A nanobody against a Bacteroidota antibiotic biosynthesis monooxygenase

Target, antibiotic biosynthesis monooxygenase: MSLPKNNFYAVIFSSTKNDTLEGYAEMDEITMNLAKEQPGYLGYESVNHENKGIFISYWESMDAIENWRKNATHQMAKSNAKNWYKRYLSQICLVESSHLFEKE

Starting nanobody, numbered sequentially along the chain: EVQLVESGGGLVQAGGSLRLSCAASGSLSGVAFMGWYRQAPGKQRVVVASISSGGATNYSNSVKGRFTISRDNAKNTVYLQMNSLKPEDTAVYYCWLLFKSGTDYWGQGTQVTVSS

In silico complex, binder last:
Amino acid sequence: MSLPKNNFYAVIFSSTKNDTLEGYAEMDEITMNLAKEQPGYLGYESVNHENKGIFISYWESMDAIENWRKNATHQMAKSNAKNWYKRYLSQICLVESSHLFEKE
Amino acid sequence: EVQLVESGGGLVQAGGSLRLSCAASGSLSGVAFMGWYRQAPGKQRVVVASISSGGATNYSNSVKGRFTISRDNAKNTVYLQMNSLKPEDTAVYYCWLLFKSGTDYWGQGTQVTVSS
Repeated sequence: MSLPKNNFYAVIFSSTKNDTLEGYAEMDEITMNLAKEQPGYLGYESVNHENKGIFISYWESMDAIENWRKNATHQMAKSNAKNWYKRYLSQICLVESSHLFEKE
Repeated sequence: EVQLVESGGGLVQAGGSLRLSCAASGSLSGVAFMGWYRQAPGKQRVVVASISSGGATNYSNSVKGRFTISRDNAKNTVYLQMNSLKPEDTAVYYCWLLFKSGTDYWGQGTQVTVSS
């Protein structure tokens, strides 16, 4: 994943899942693959532990994020979110600086 | 490869009811979700209701309690029962179908007009 040093956006989605997740795995996979094809998509990071998750997607611009929000498949995923989550939080952040270290 | 044909739209007075139908044809193996979207004049197309392959339903806040989505697997048809209609429900209603592969299909739309 090759990100700009600054002036790009991170969308942070933090969640706690319900016990029953009908349709979640299928919609999650579809949505993830579709996001990679969106203009302005830069990449993602995610971690899950038990029923909690943090998913961060990176975007070139607010316009890219807004176009993704209008996507029909993404709309459907969001409308079903209350079936899958006890809670979730979505935050849009401007990344003002970055430091990358990679060993070897 | 998949065609969706909506029917049941029309003109109705406020407080009235309509039932939309969406007949699907073609190769339907692997459908994950079916749903209804609507587009009012000058507005973006937005989700109204959905039903998963397992039967779980969901509704937008603006229609919850008034609209019911259902499906008939034998006829490959999804329905939207619209009760207590309001002028703000006036829109072109589109049927939508999403495969597990990520491929989706749209119907051509049916006009619903609710007069006051």

All structures were computed, and each reported effect reflects a prediction of interface quality rather than a measurement.

1. The first mutant combined Y59R and L98I. Binder Tyr59 in CDR2 grazed target Lys82, and Leu98 in CDR3 lay against target Met27, Ile30 and Thr73. Engineered into the starting sequence, the swaps preserved predicted binding and were not kept. Arg59 made a backbone hydrogen bond to Lys82, while Ile98 retained Ile30 and Thr73 but lost Met27. A small gain may have offset a small loss, or neither mattered much.

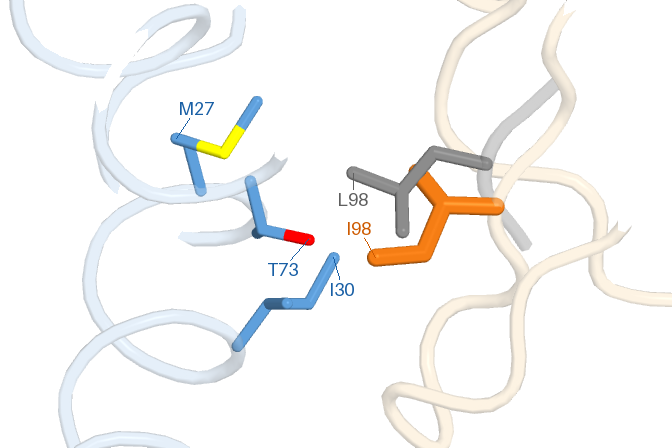
L98I beside target Met27, Ile30 and Thr73, with the old side chain gray, the new one orange and target residues blue. Only one of the repeated predictions is pictured each time, with dashes for its possible hydrogen bonds; a bond that most other predictions lack is treated as absent in the text.

2. Y59A was paired with D104F. Binder Tyr59 skimmed target Lys82, and Asp104 in CDR3 skimmed target Thr73. Introduced into the binder, the swaps gave a compromised predicted affinity and were dropped. No reliable bound arrangement emerged, and the marginal original contacts did not explain the loss.

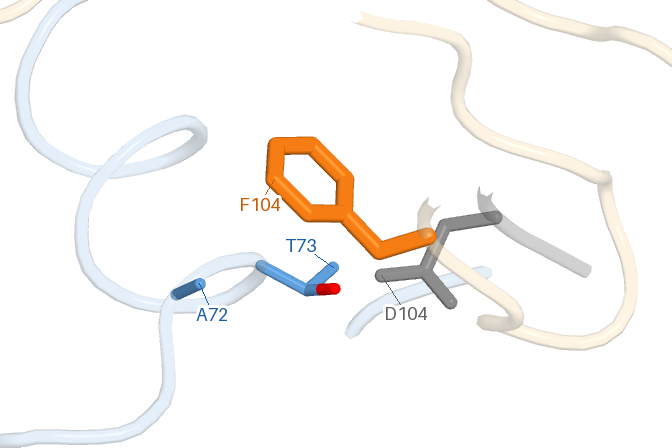
D104F with target Ala72 and Thr73.

3. Next came S50K and G102L. Binder Ser50 in CDR2 sat against target Met76 and hydrogen-bonded to Asn80, while Gly102 in CDR3 just reached target Ile30. This mutant was predicted to underperform the parent sequence by a wide margin and was discarded. The model could not place it with confidence. A long, charged lysine may have fitted poorly beside Met76, although the added leucine could also have been responsible.

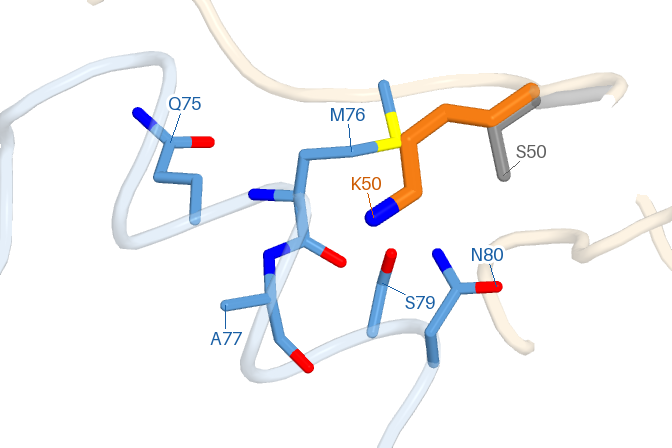
S50K laid onto the parent's pose, with target Gln75, Met76, Ala77, Ser79 and Asn80.

4. This mutant carried F33Y and S52N. Binder Phe33 in CDR1 rested on target Met27, and Ser52 in CDR2 hydrogen-bonded to Glu22 in a target loop. Together the swaps tightened predicted binding, and the mutant became the parent sequence. Tyr33 contacted Met76 as well as Met27. Asn52 only brushed Glu22, and the backbone hydrogen bond from binder Gly54 to Glu22 disappeared. Broader aromatic packing on the flexible, nonpolar methionines plausibly outweighed those polar losses, though neither swap was tested alone.

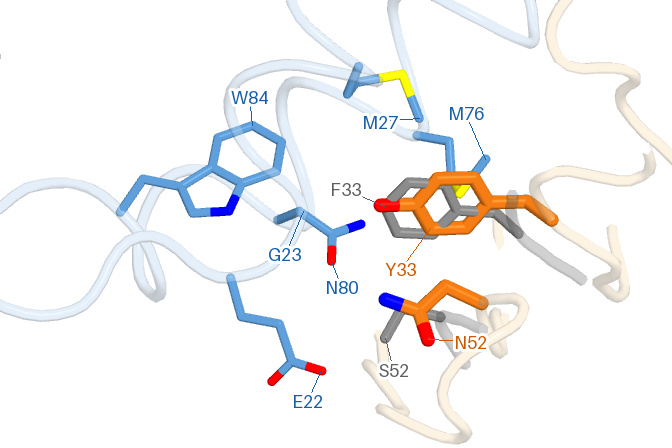
F33Y and S52N with target Glu22, Gly23, Met27, Met76, Asn80 and Trp84.

5. Y59Q was tested alone. In the new parent, binder Tyr59 made a backbone hydrogen bond to target Lys82. The swap gave an improved predicted affinity and was carried forward. Gln59 made only glancing contact with Lys82, so the contacts did not account for the gain.

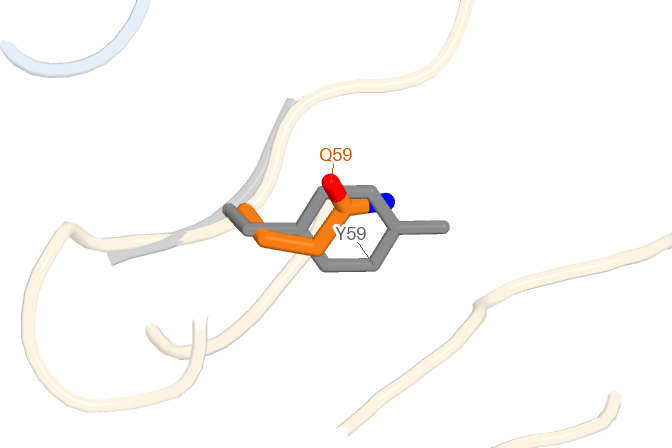
Y59Q, with no target residue close enough to be drawn.

6. Y33V was combined with K100Y. Binder Tyr33 covered target Met27 and Met76, and Lys100 in CDR3 lay against target Glu26 and formed a salt bridge with it. The mutant fell far short of the parent sequence in predicted binding and was set aside. Its placement was uncertain. Valine was probably too short to span the methionines, and tyrosine could not supply the positive charge, so either swap might have been costly.

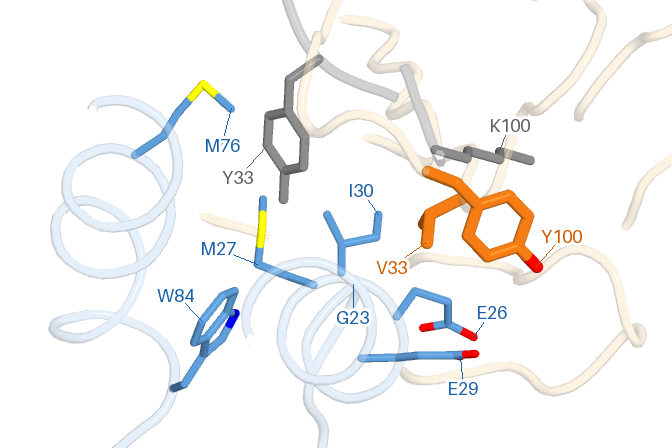
Y33V and K100Y with target Gly23, Glu26, Met27, Glu29, Ile30, Met76 and Trp84.

7. A32L was paired with D104F. Binder Ala32 in CDR1 lightly touched target Glu26 and Ile30, as Asp104 did target Ala72 and Thr73. The swaps preserved predicted binding, and the parent sequence stayed. Leu32 settled against Glu26, while Phe104 only grazed Thr73. Packing on target Asn80 passed from binder Asn58 to Tyr33. Phenylalanine at 104 appeared tolerable here, which cast suspicion on Y59A in mutant 2, although the backgrounds differed.

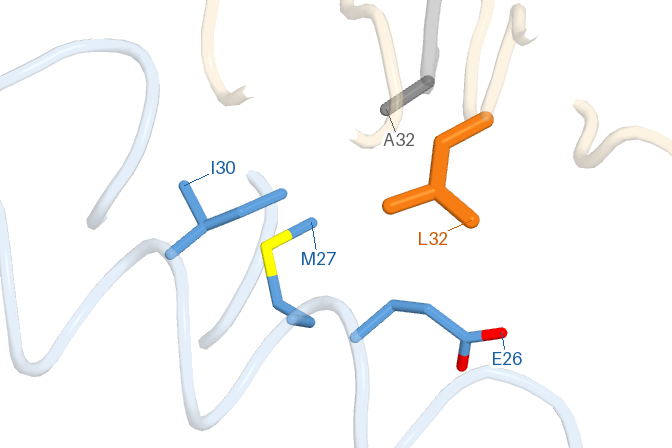
A32L with target Glu26, Met27 and Ile30.

8. Y33S and S50N changed two binder residues that both lay against target Met76, with Tyr33 also covering Met27. Predicted affinity was severely compromised, and the swaps were dropped. No dependable model of the complex resulted. Serine presumably left the methionines uncovered, and asparagine may have crowded the space at 50, but the effects could not be separated.

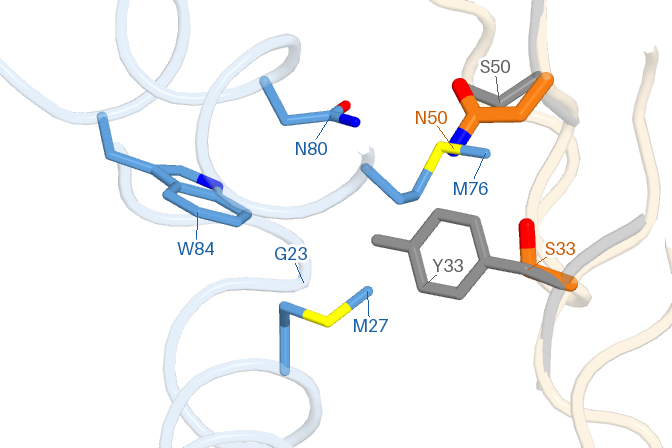
Y33S and S50N laid onto the parent's pose, with target Gly23, Met27, Met76, Asn80 and Trp84.

9. A32L returned alongside S53K. Binder Ala32 brushed target Glu26 and Ile30, and Ser53 in CDR2 had no consistent partner. This mutant was predicted to outperform the parent sequence and replaced it. Leu32 leaned on Glu26, and Lys53 formed a salt bridge with the same residue, while binder Lys100 stopped packing against it. Tyr33 again took over packing on target Asn80 from Asn58. The new charge pair was a plausible contributor, since A32L had brought no net gain in mutant 7, but S53K was never isolated.

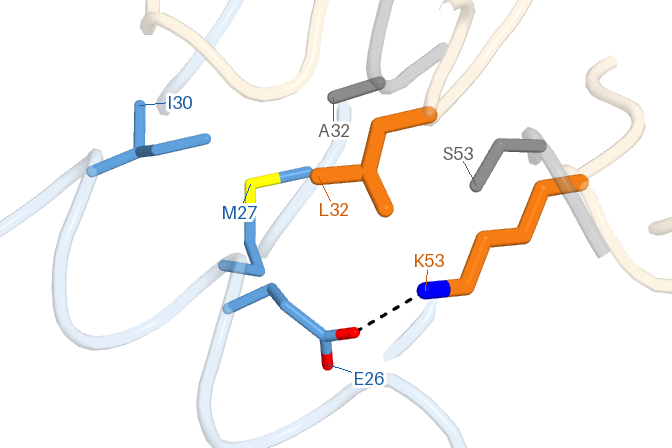
A32L and S53K with target Glu26, Met27 and Ile30.

10. G54K was combined with T103S. Binder Gly54 in CDR2 skimmed target Glu22, and Thr103 in CDR3 made no lasting contact. The swaps left predicted binding about the same and were not kept. Lys54 lay against Glu22 without forming a salt bridge, and Ser103 stayed clear of the target. Extra contact with this loop seemed to be worth little.

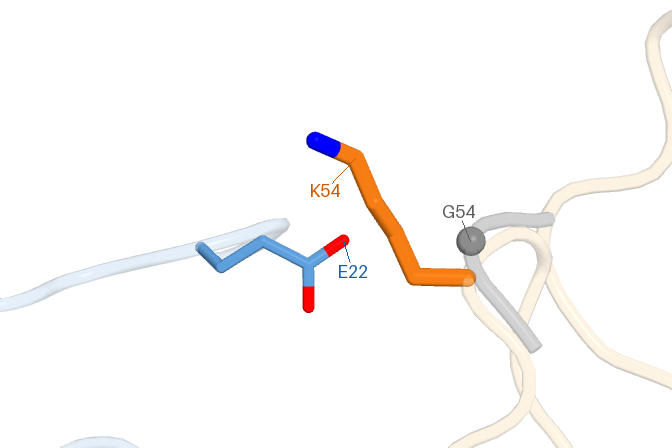
G54K with target Glu22.

11. F99S and D104S both fell in CDR3, where binder Phe99 grazed target Ile30 and Asp104 grazed target Thr73. Predicted affinity was conserved, and the parent sequence was retained. Each serine kept the same faint contact, and binder Lys64 came near the like-charged target Lys82. Neither original side chain appeared to contribute much.

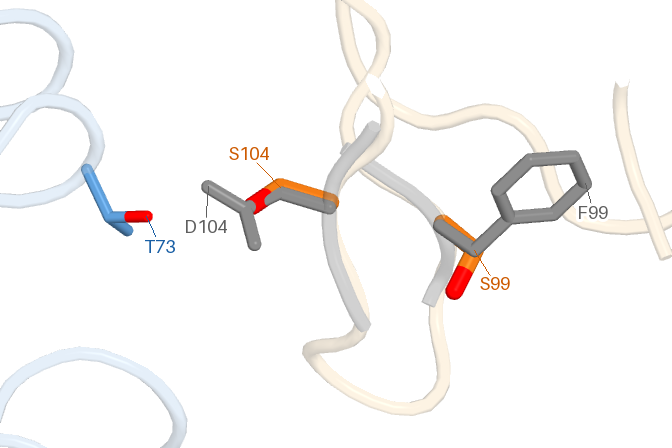
F99S and D104S with target Thr73.

12. D104S was then paired with M34V. Binder Met34 in CDR1 had no steady contact with the target, and Asp104 just reached target Thr73. The mutant surpassed the parent sequence in predicted binding, and both swaps were carried forward. Val34 brushed target Met76, Ser104 lost contact, and binder Leu98 gained packing on target Ile30. The salt bridge from Lys53 to target Glu26 was lost, so it was apparently dispensable. Position 34 usually points into the nanobody core, and valine may have helped indirectly by shifting the loops, though it was not tested alone.

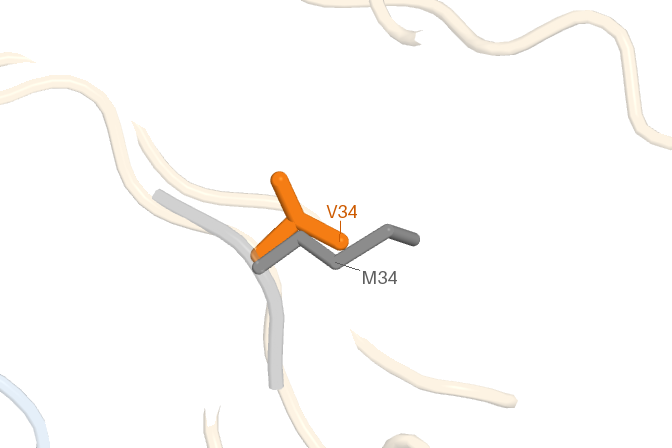
M34V, with no target residue close enough to be drawn.

13. G102I altered a binder glycine that lightly touched target Ile30. Engineered into the parent sequence, it loosened predicted binding and was dropped. Ile102 packed against target Ile30 and Leu34, but binder Leu98 lost its hold on target Thr73. The branched side chain may have restricted or displaced CDR3, trading a central contact for peripheral ones.

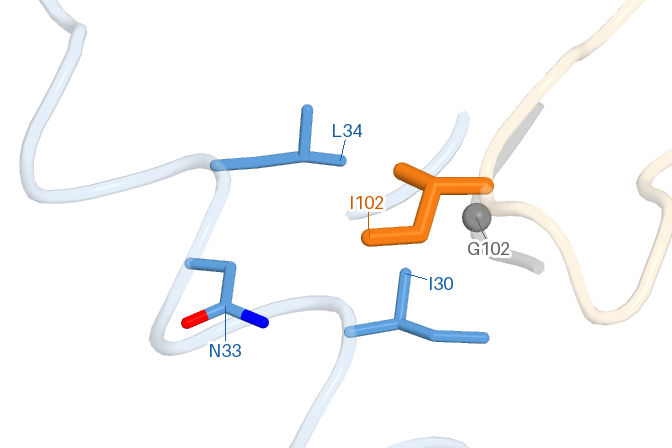
G102I with target Ile30, Asn33 and Leu34.

14. Y33D was combined with F99Y. Binder Tyr33 now spanned target Met27, Met76 and Asn80, whereas Phe99 only skimmed target Ile30. The swaps gave a sharply reduced predicted affinity and were discarded. The binder could not be placed reliably. A short, charged aspartate against the methionines seemed the likelier cause, given that position 99 had accepted serine in mutant 11.

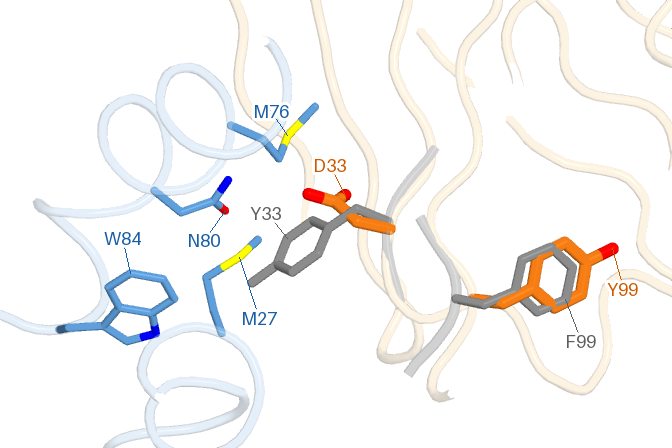
Y33D and F99Y laid onto the parent's pose, with target Met27, Met76, Asn80 and Trp84.

15. W96D replaced the binder tryptophan at the base of CDR3, which lay across target Ala72, Thr73 and Met76. This mutant was predicted to underperform the parent sequence badly and was not kept. Asp96 found no stable partner. Binder Tyr37 lost its packing on target Gln75, and Leu98 its packing on Ile30, although Lys100 regained contact with Glu26. The broad indole ring probably both covered this largely nonpolar stretch of helix and supported neighboring contacts.

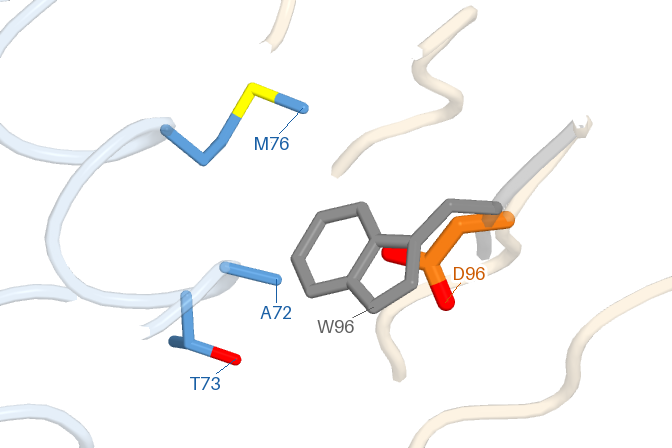
W96D with target Ala72, Thr73 and Met76.

16. Y33S reappeared with S50H. Binder Tyr33 rested on target Met27, Met76 and Asn80, and Ser50 on Met76. The swaps greatly loosened predicted binding, and the parent sequence stood. No trustworthy complex emerged. As in mutant 8, a ring was removed at 33 and bulk added at 50, either of which could have disrupted packing around Met76.

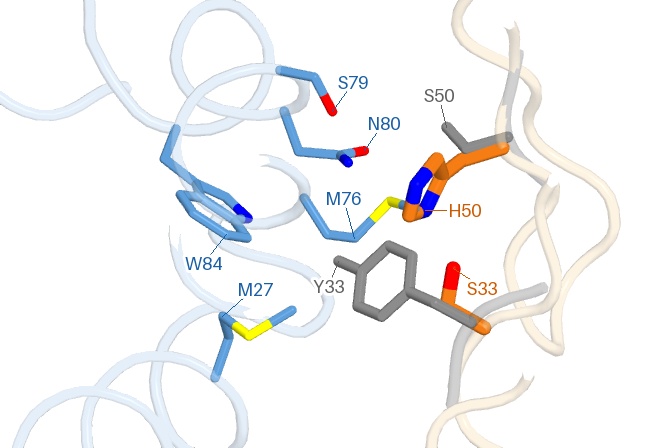
Y33S and S50H laid onto the parent's pose, with target Met27, Met76, Ser79, Asn80 and Trp84.

17. Y33R was paired with N58G. Binder Tyr33 covered the target methionines and Asn80, to which Asn58 in CDR2 hydrogen-bonded. Predicted affinity was heavily compromised, and neither swap was retained. The binding geometry was unresolved. Arginine would have brought charge to a nonpolar patch, and glycine would have removed the hydrogen-bonding side chain, so both were suspects.

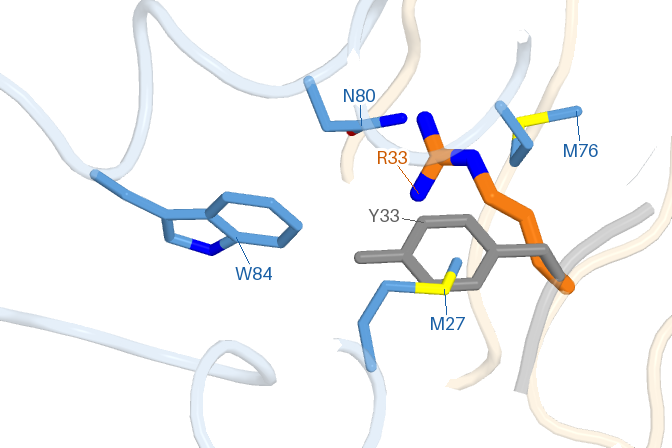
Y33R laid onto the parent's pose, with target Met27, Met76, Asn80 and Trp84.

18. Y33K and V34P changed adjacent CDR1 residues. Binder Tyr33 lay on target Met27, Met76 and Asn80, and Val34 grazed Met76. The mutant trailed far behind the parent sequence in predicted binding and was dropped. The model settled on no clear placement. Lysine lacked a flat packing face, and proline may have distorted the strand beneath the loop.

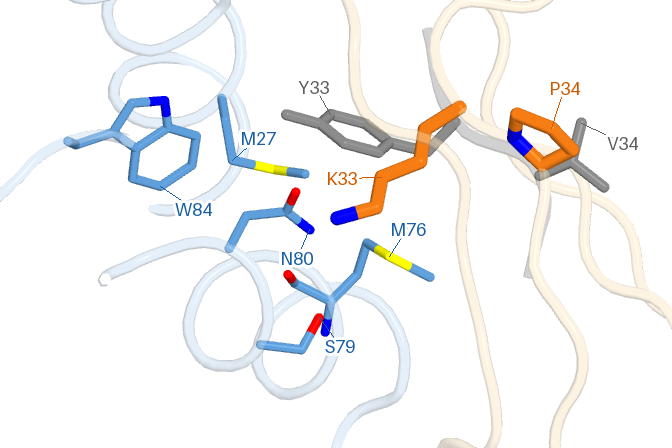
Y33K and V34P laid onto the parent's pose, with target Met27, Met76, Ser79, Asn80 and Trp84.

19. L32K was combined with Y33T. Binder Leu32 leaned on target Glu26, and Tyr33 on Met27, Met76 and Asn80. The swaps markedly weakened predicted binding and were discarded. No credible bound structure resulted. Lysine might have complemented Glu26, but any benefit was probably outweighed by threonine's poor reach across the methionines.

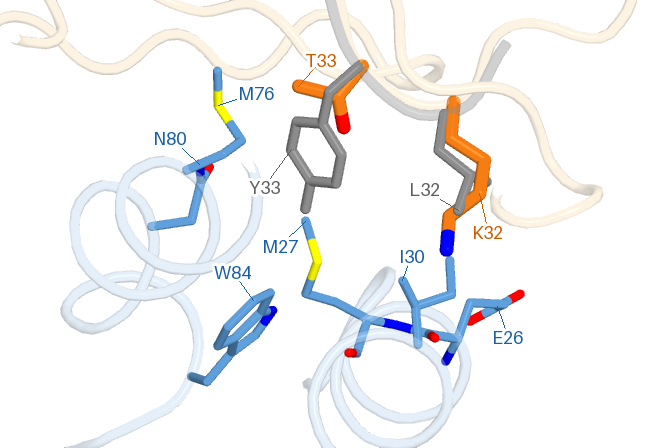
L32K and Y33T laid onto the parent's pose, with target Glu26, Met27, Ile30, Met76, Asn80 and Trp84.

The best design was mutant 12, carrying A32L, F33Y, M34V, S52N, S53K, Y59Q and D104S. Its interface was modelled with confidence, and its predicted binding was far better than that of the starting nanobody.

Final sequence: EVQLVESGGGLVQAGGSLRLSCAASGSLSGVLYVGWYRQAPGKQRVVVASINKGGATNQSNSVKGRFTISRDNAKNTVYLQMNSLKPEDTAVYYCWLLFKSGTSYWGQGTQVTVSS

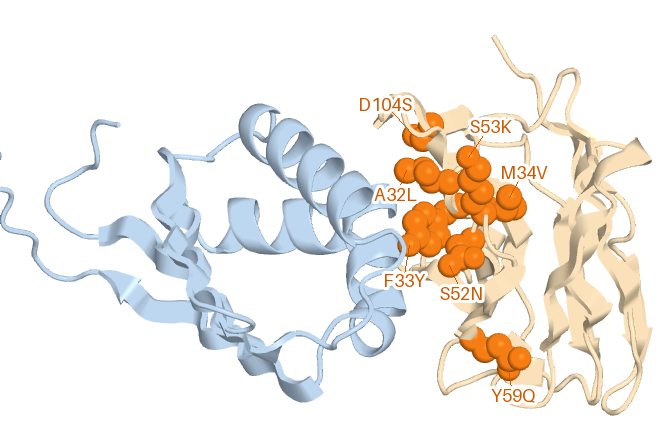
The final complex, with the target pale blue, the binder pale orange and side chains that differ from the start as orange spheres.

The predictions favored a binder that covered the target's helical surface around Met27, Ile30, Ala72, Thr73 and Met76 with aromatic and aliphatic side chains. Binder Tyr33 spanned the methionines and Asn80, Trp96 covered Ala72, Thr73 and Met76, and Leu98 joined Met27, Ile30 and Thr73. Around them, the favored design had leucine at 32 against target Glu26, a small serine at 50 against Met76, and asparagine at 58 hydrogen-bonded to Asn80. The framework contacts were never varied. Binder Tyr37 hydrogen-bonded to the backbone of target Ala72, the backbones of Arg45 and Val47 bonded to Gln75, and Gln44 and Trp106 lay against Lys70 and Ala72, respectively.

The predictions disfavored aspartate at binder position 96 and isoleucine in place of Gly102. They also disfavored every mutant with a nonaromatic residue at 33 or a larger residue at 50, though each carried a second swap. Positions 54, 99, 103 and 104 appeared more forgiving. Hydrogen bonds to target Glu22 and the salt bridge from binder Lys53 to Glu26 were lost as predicted binding improved, which suggested keeping the nonpolar center covered before adding polar contacts at its edge.